# Editing a nanobody against a DUF1801 domain-containing protein

The target was a DUF1801 domain-containing protein from Opitutae, possibly a single domain of it: MPKSATPPTVAEFLASLPADRRATITAVHQAIKKTVPKQKPFVAAGMGLGLIGYGKYRYKSASGREGEWFLIGLAAGKAYYSLHICSGGSEGYSVEKNAKKLGKVKCGRSCINFKKLEDLNLDVAMSLVKQAEKDGGINAVT

The starting design was this nanobody: DVQLVESGGGLVQPGGSLRLSCAASESYLSGYEMAWYRQGPGEQRELVAVILYPGFALYADSVKGRFTISRDNAKNMVYLLMSNLRPEDTAVYYCNRFQEGPWGQGTQVTVSS

Residues are numbered sequentially along each chain, without an antibody numbering scheme. All structures and effects on binding were computed, and none was measured.

At the start, the binder's CDR1 hydrogen-bonded to target Arg109, His84 and Ser110. CDR2 lay across a surface that included Leu51, Trp69, Tyr80 and Cys111. CDR3 reached the target's Tyr59 to Arg65 stretch, and framework residues Tyr37 and Trp103 rested against Arg65. Each variant was built on, and compared with, the best design so far, called the template.

## CDR3 beside target Trp69

Q99Y was predicted to be beneficial. Gln99 had packed against target Tyr59 and hydrogen-bonded to Ser61, Ser63 and Asn139. Tyr99 kept a backbone-mediated bond with Asn139, packed against Trp69 and Ile138, and hydrogen-bonded to Trp69. A ring with a polar tip probably suited this largely hydrophobic site. Elsewhere, binder Tyr32, Leu58 and Arg97 gained contacts with target Tyr93, Ala44 and Arg65, respectively. The variant became the template.

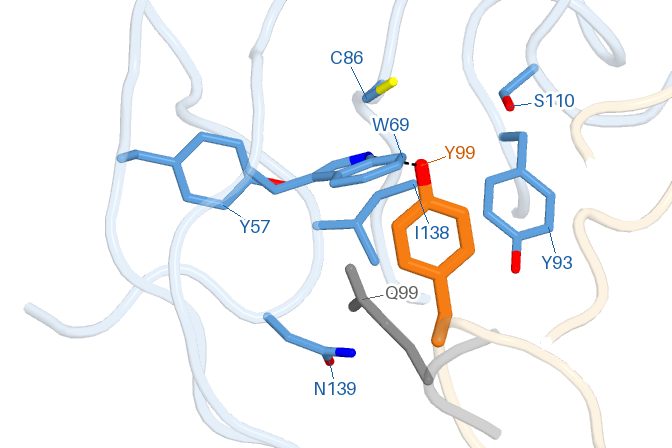
Q99Y near target Trp69, Ile138 and Asn139, with the old side chain gray, the new one orange and target residues blue. Each close-up shows one of several predicted models, with close polar atoms joined by dashes; the description keeps to bonds found in a majority of the models.

## CDR1 and CDR2 along the target's strands

E33Y was predicted to be strongly deleterious. Glu33 had hydrogen-bonded to target Ser110, whereas the tyrosine variant could not be placed reliably on the target. A bulky ring was probably a poor substitute for a carboxylate accepting a hydrogen bond.

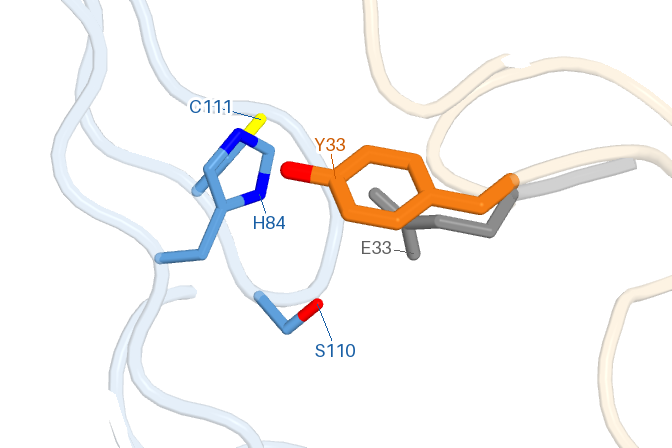
E33Y overlaid on the template's pose, with target His84, Ser110 and Cys111.

For L52F, the predicted effect was highly deleterious. Leu52 had nestled against target Trp69 and His84, and with phenylalanine the binding mode became uncertain. Both side chains are hydrophobic, so the fit beside these rings seemed to depend on shape as well.

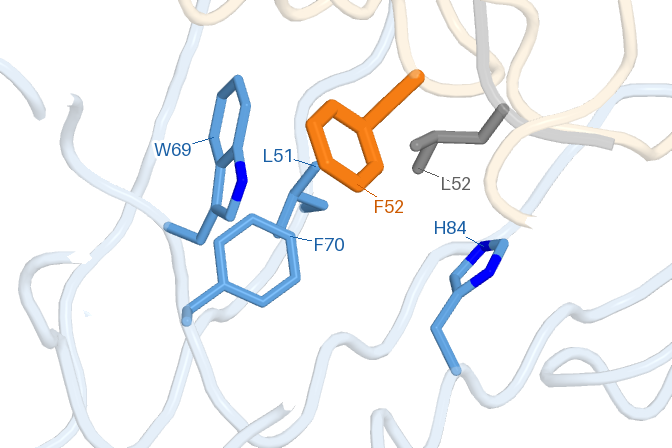
L52F with target Leu51, Trp69, Phe70 and His84.

Y53H was predicted to be markedly deleterious. Tyr53 had lain against target Gly108 and Cys111, but the histidine variant had no dependable placement. Glycine leaves backbone exposed for a broad ring to cover, which the smaller, more polar imidazole may have done less well.

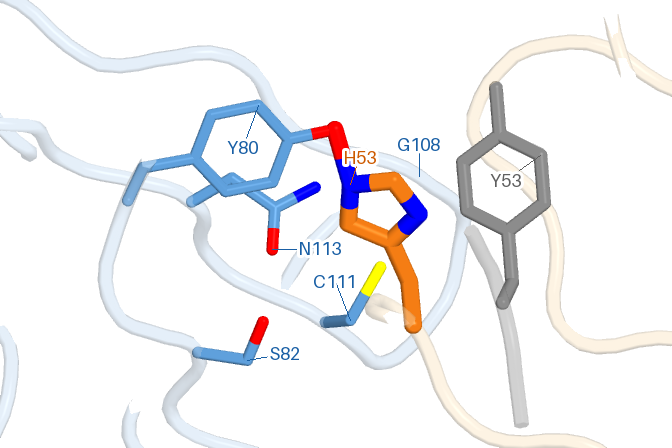
Y53H near target Tyr80, Gly108 and Cys111.

The edit F56I was predicted to be beneficial. Phe56 had packed against target Gly50, Ala75 and Ala76. Ile56 only grazed Ala75 and Tyr80, and binder Pro54 lost its contact with target Asn113. These sparser contacts did not explain the gain, although a compact hydrophobic side chain may have been easier to accommodate. The template now carried Q99Y/F56I.

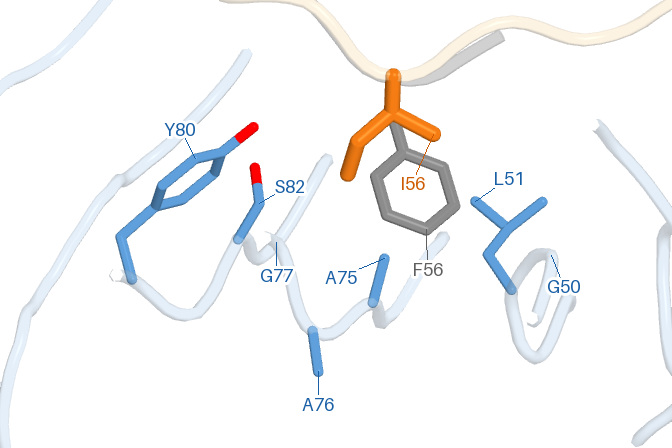
F56I among target Gly50, Ala75, Ala76 and Tyr80.

## Around target Arg109 and Arg65

Y32L was predicted to be strongly deleterious. Tyr32 had packed against target Tyr93 and Arg109, while the leucine variant yielded no trustworthy complex. Leucine offers neither a hydroxyl nor a flat aromatic face, both of which can engage an arginine.

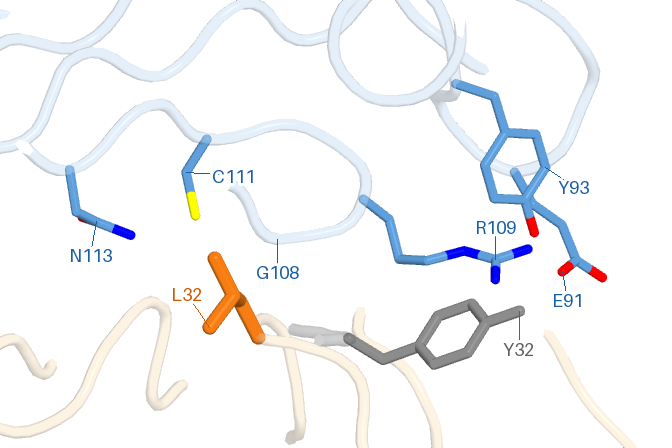
Y32L overlaid on the template's pose, with target Tyr93 and Arg109.

The more conservative Y32F was also predicted to be highly deleterious. Although it retained the ring that had met Tyr93 and Arg109, its placement was unreliable. This pointed to a role for the hydroxyl, consistent with the hydrogen bond from Tyr32 to Arg109 in the starting model.

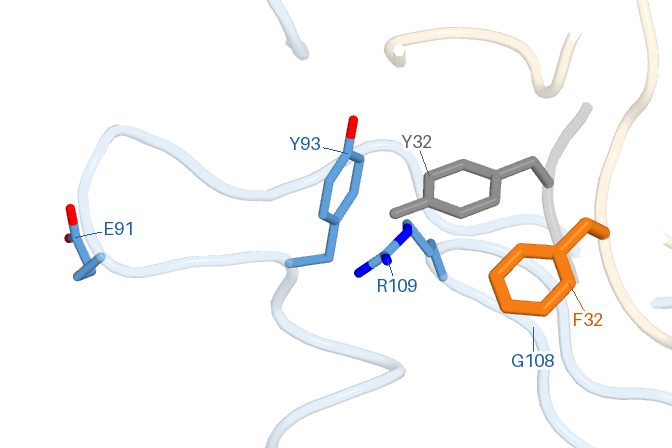
Y32F beside target Glu91, Tyr93 and Arg109.

In CDR3, R97T had a large deleterious effect in the prediction. Arg97 had formed a backbone-mediated hydrogen bond with target Arg65. Thr97 made no consistent contact, and the binder shifted. Binder Glu33 gained contacts with His84, and Tyr99 traded its bond to Trp69 for one to Ser110. Binder Tyr32 and Tyr53 came away from Tyr93 and Gly108. Arginine may have supported the loop's shape in a way that short, branched threonine could not.

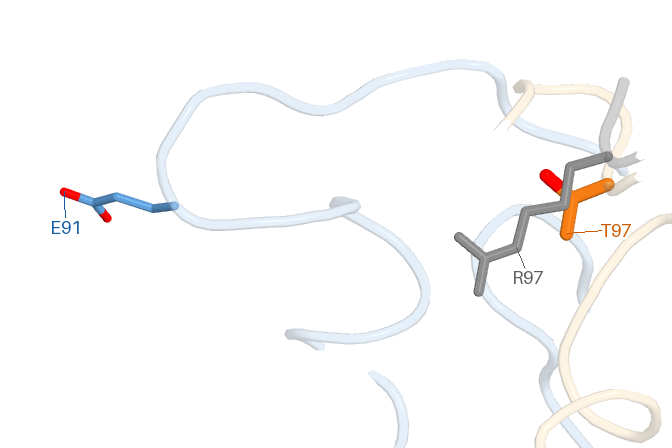
R97T with target Glu91.

Back in CDR1, Y32K was predicted to be severely deleterious. The packing against target Tyr93 and Arg109 gave way to an uncertain binding mode. Lysine's charge might repel Arg109, but the neutral replacements had also fared badly, so loss of tyrosine's combined ring and hydroxyl was the simpler inference.

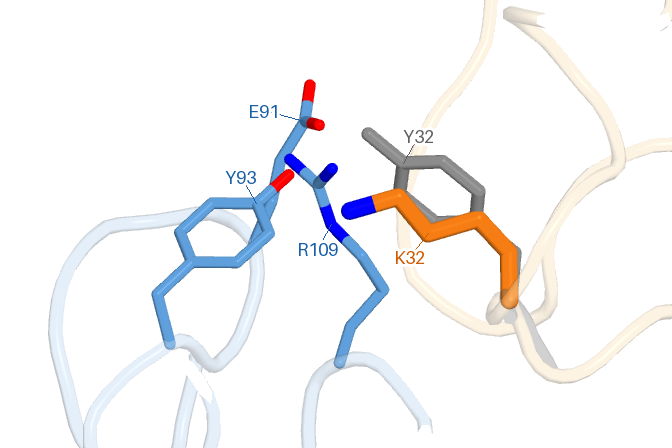
Y32K overlaid on the template's pose, with target Glu91, Tyr93 and Arg109.

## CDR2 from target Met47 to Trp69

Y59I in the binder was predicted to be beneficial. Both the old tyrosine and the new isoleucine packed against target Met47, whose flexible, nonpolar side chain is a natural partner for an aliphatic group. The new contacts arose elsewhere: binder Pro54 regained Asn113, and Ile56 settled against Ala75 and Tyr80. The benefit may therefore have come from better seating of CDR2 as a whole. The template became Q99Y/F56I/Y59I.

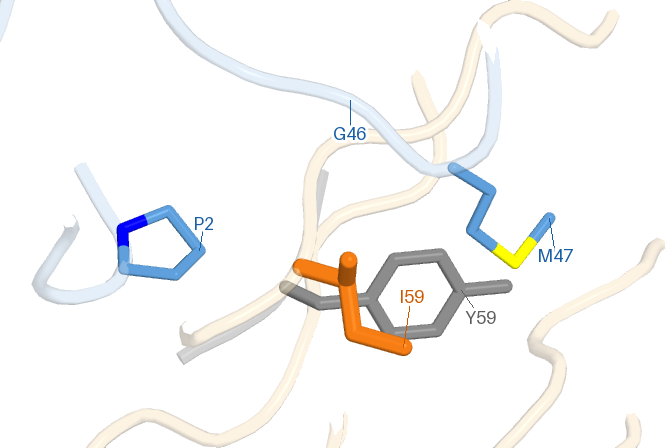
Binder edit Y59I near target Pro2, Gly46 and Met47.

Y53R was predicted to be strongly deleterious. With Tyr53 no longer covering target Gly108 and Cys111, no convincing arrangement emerged. Arginine is long enough to reach, but it is flexible and charged. Together with the histidine variant, it suggested that this patch favored a broad, neutral ring.

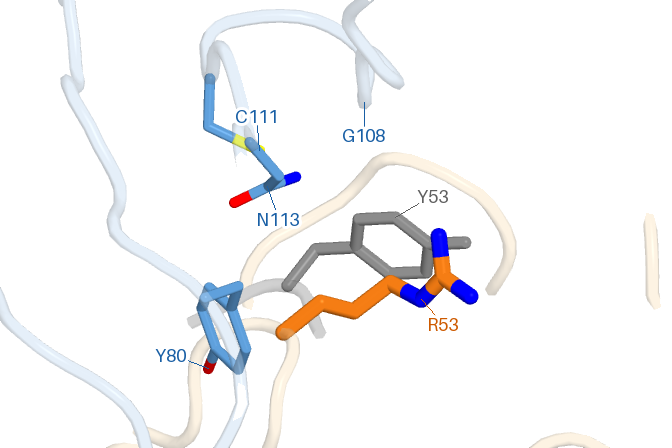
Y53R overlaid on the template's pose, with target Gly108, Cys111 and Asn113.

The prediction for L52Q was highly deleterious. Leucine's packing against target Trp69 and His84 was removed, and the variant could not be positioned with confidence. Glutamine is similar in size but polar, while phenylalanine had been nonpolar but larger. The site appeared to need both modest size and hydrophobicity.

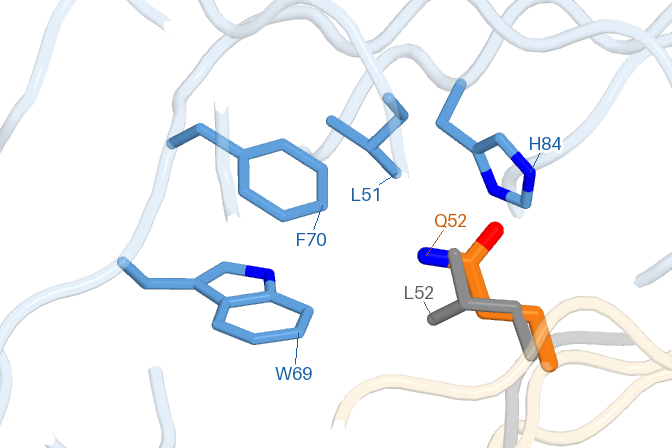
L52Q overlaid on the template's pose, with target Trp69, Phe70 and His84.

## The CDR1 edge and the Trp69 patch

S30P was predicted to be markedly deleterious. Ser30 had only brushed target Arg109, and Pro30 made no lasting contact, yet the binder moved. Binder Tyr99 gained a hydrogen bond to His84, but Glu33 lost its bond to Ser110, and framework Leu47 left target Met1 and Pro2. Proline restricts the backbone and lacks an amide hydrogen, so it may have distorted CDR1.

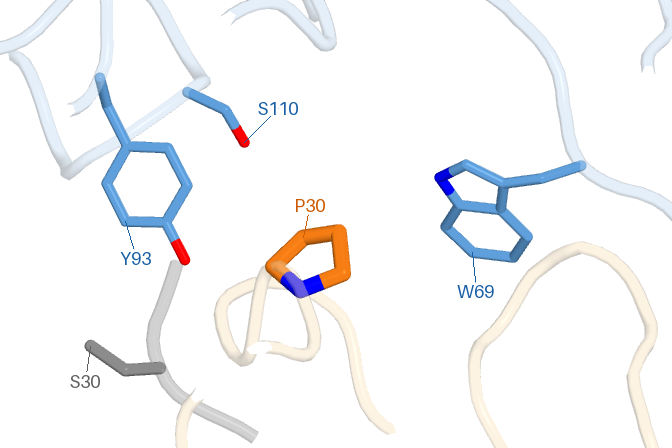
S30P with the template overlaid on the variant's pose, showing target Trp69, Tyr93 and Ser110.

V50Y was predicted to be severely deleterious. Val50 had fitted against target Pro2 and Trp69, whereas the tyrosine variant had no well-defined placement. The much larger side chain probably crowded a space suited to a small hydrophobic group.

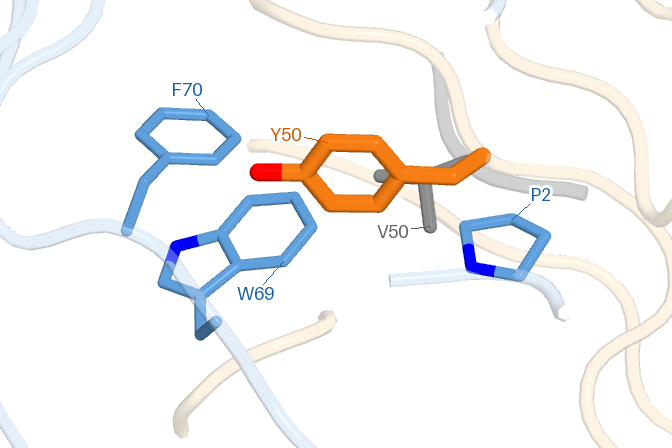
V50Y overlaid on the template's pose, with target Pro2, Trp69 and Phe70.

For F98V, the computed effect was strongly deleterious. Phe98 had packed against target Tyr59 and Trp69, with a backbone-mediated bond to Arg65. Val98 still touched Trp69, but its link to Tyr59 became a backbone-mediated hydrogen bond. Binder Asn96 and Glu100 gained contacts with Arg65, and Tyr99 with target Tyr59. Meanwhile, binder Glu33, Tyr37 and Leu58 lost contacts with Ser110, Arg65 and Leu51, respectively. Valine was probably too small to bridge the target's aromatic rings.

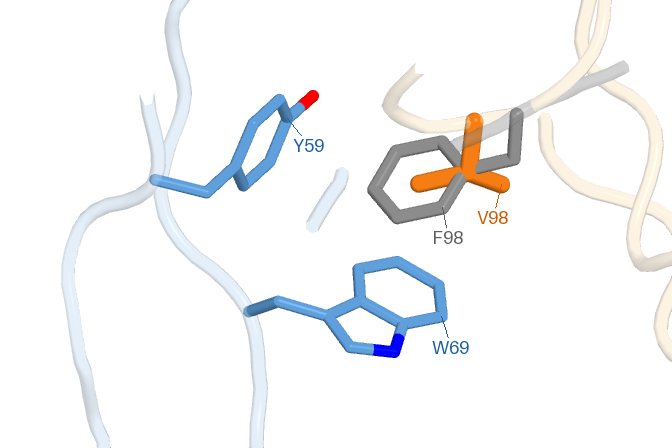
F98V beside target Tyr59 and Trp69.

## CDR2 beside target Tyr80

P54I was predicted to be highly deleterious. Pro54 had packed against target Tyr80 and Asn113. Ile54 reached Ala75, Gly77, Tyr80 and Ser82, but the binder shifted. CDR1 formed new contacts with Lys106, Gly108 and Asn113, while the backbone bond between binder Gly31 and target Arg109 broke. Framework contacts with Arg65 and Met1 also disappeared. Proline may have held a loop shape that mattered more than extra local packing.

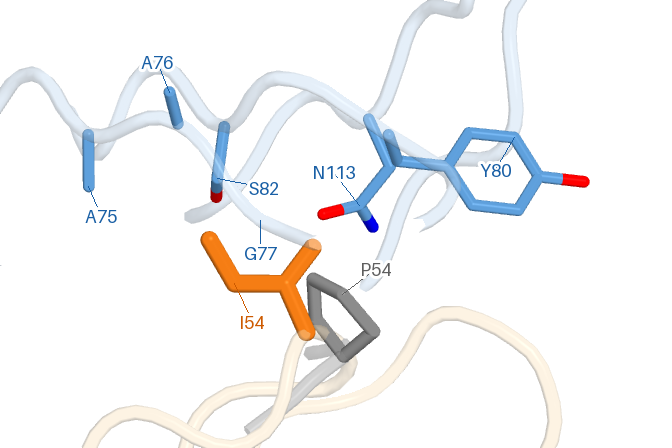
P54I with the template overlaid on the variant's pose, showing target Ala75, Tyr80, Ser82 and Asn113.

I56Y was predicted to be strongly deleterious. Ile56 had rested against target Ala75 and Tyr80, and with tyrosine the complex became uncertain. Phenylalanine had been accommodated here earlier, though less favorably than isoleucine, so the hydroxyl's added length and polarity may have compounded the cost of a ring.

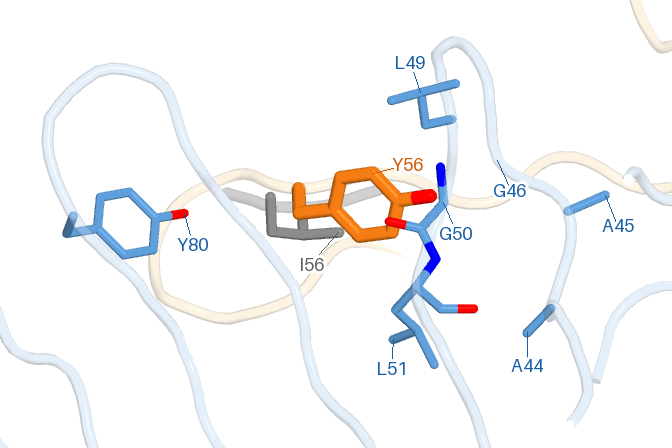
I56Y overlaid on the template's pose, with target Gly50, Leu51 and Tyr80.

## What this target wants from a binder

The best design carried Q99Y/F56I/Y59I and was predicted to bind far better than the start, with a confidently modelled interface: DVQLVESGGGLVQPGGSLRLSCAASESYLSGYEMAWYRQGPGEQRELVAVILYPGIALIADSVKGRFTISRDNAKNMVYLLMSNLRPEDTAVYYCNRFYEGPWGQGTQVTVSS

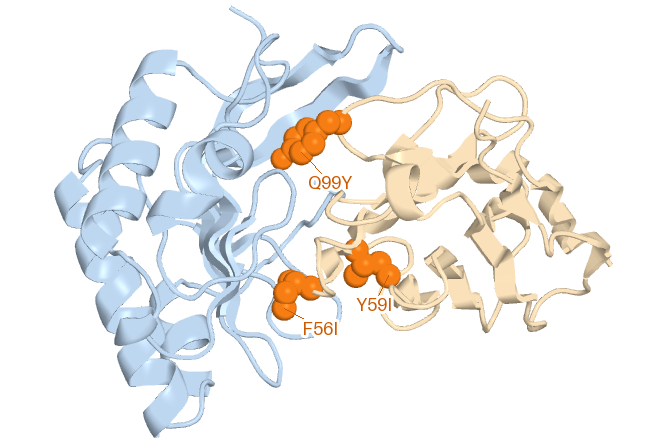
The final complex, with the target pale blue, the binder pale orange and side chains that differ from the start as orange spheres.

The predictions favored a close hydrophobic fit around target Trp69: small Val50 and aliphatic Leu52 from CDR2, and aromatic Phe98 and Tyr99 from CDR3. Isoleucine was preferred at binder position 56, facing Ala75 and Tyr80, and at 59, facing Met47. Tyrosine was favored at 32, against Arg109, and at 53, over Gly108 and Cys111. Glu33 supplied a hydrogen bond to Ser110, while Ser30, Pro54 and Arg97 seemed to help preserve the binding orientation.

The final model also had a salt bridge from binder Glu100 to target Arg65 and hydrogen bonds from binder Asp61 to the target's N-terminal segment, although neither position was edited.

The predictions argued against aromatic bulk at binder positions 33, 50, 52 and 56, a polar side chain at 52, and a small one at 98. They also disfavored replacing Tyr32, Tyr53 or Arg97, introducing proline at 30, or removing it at 54.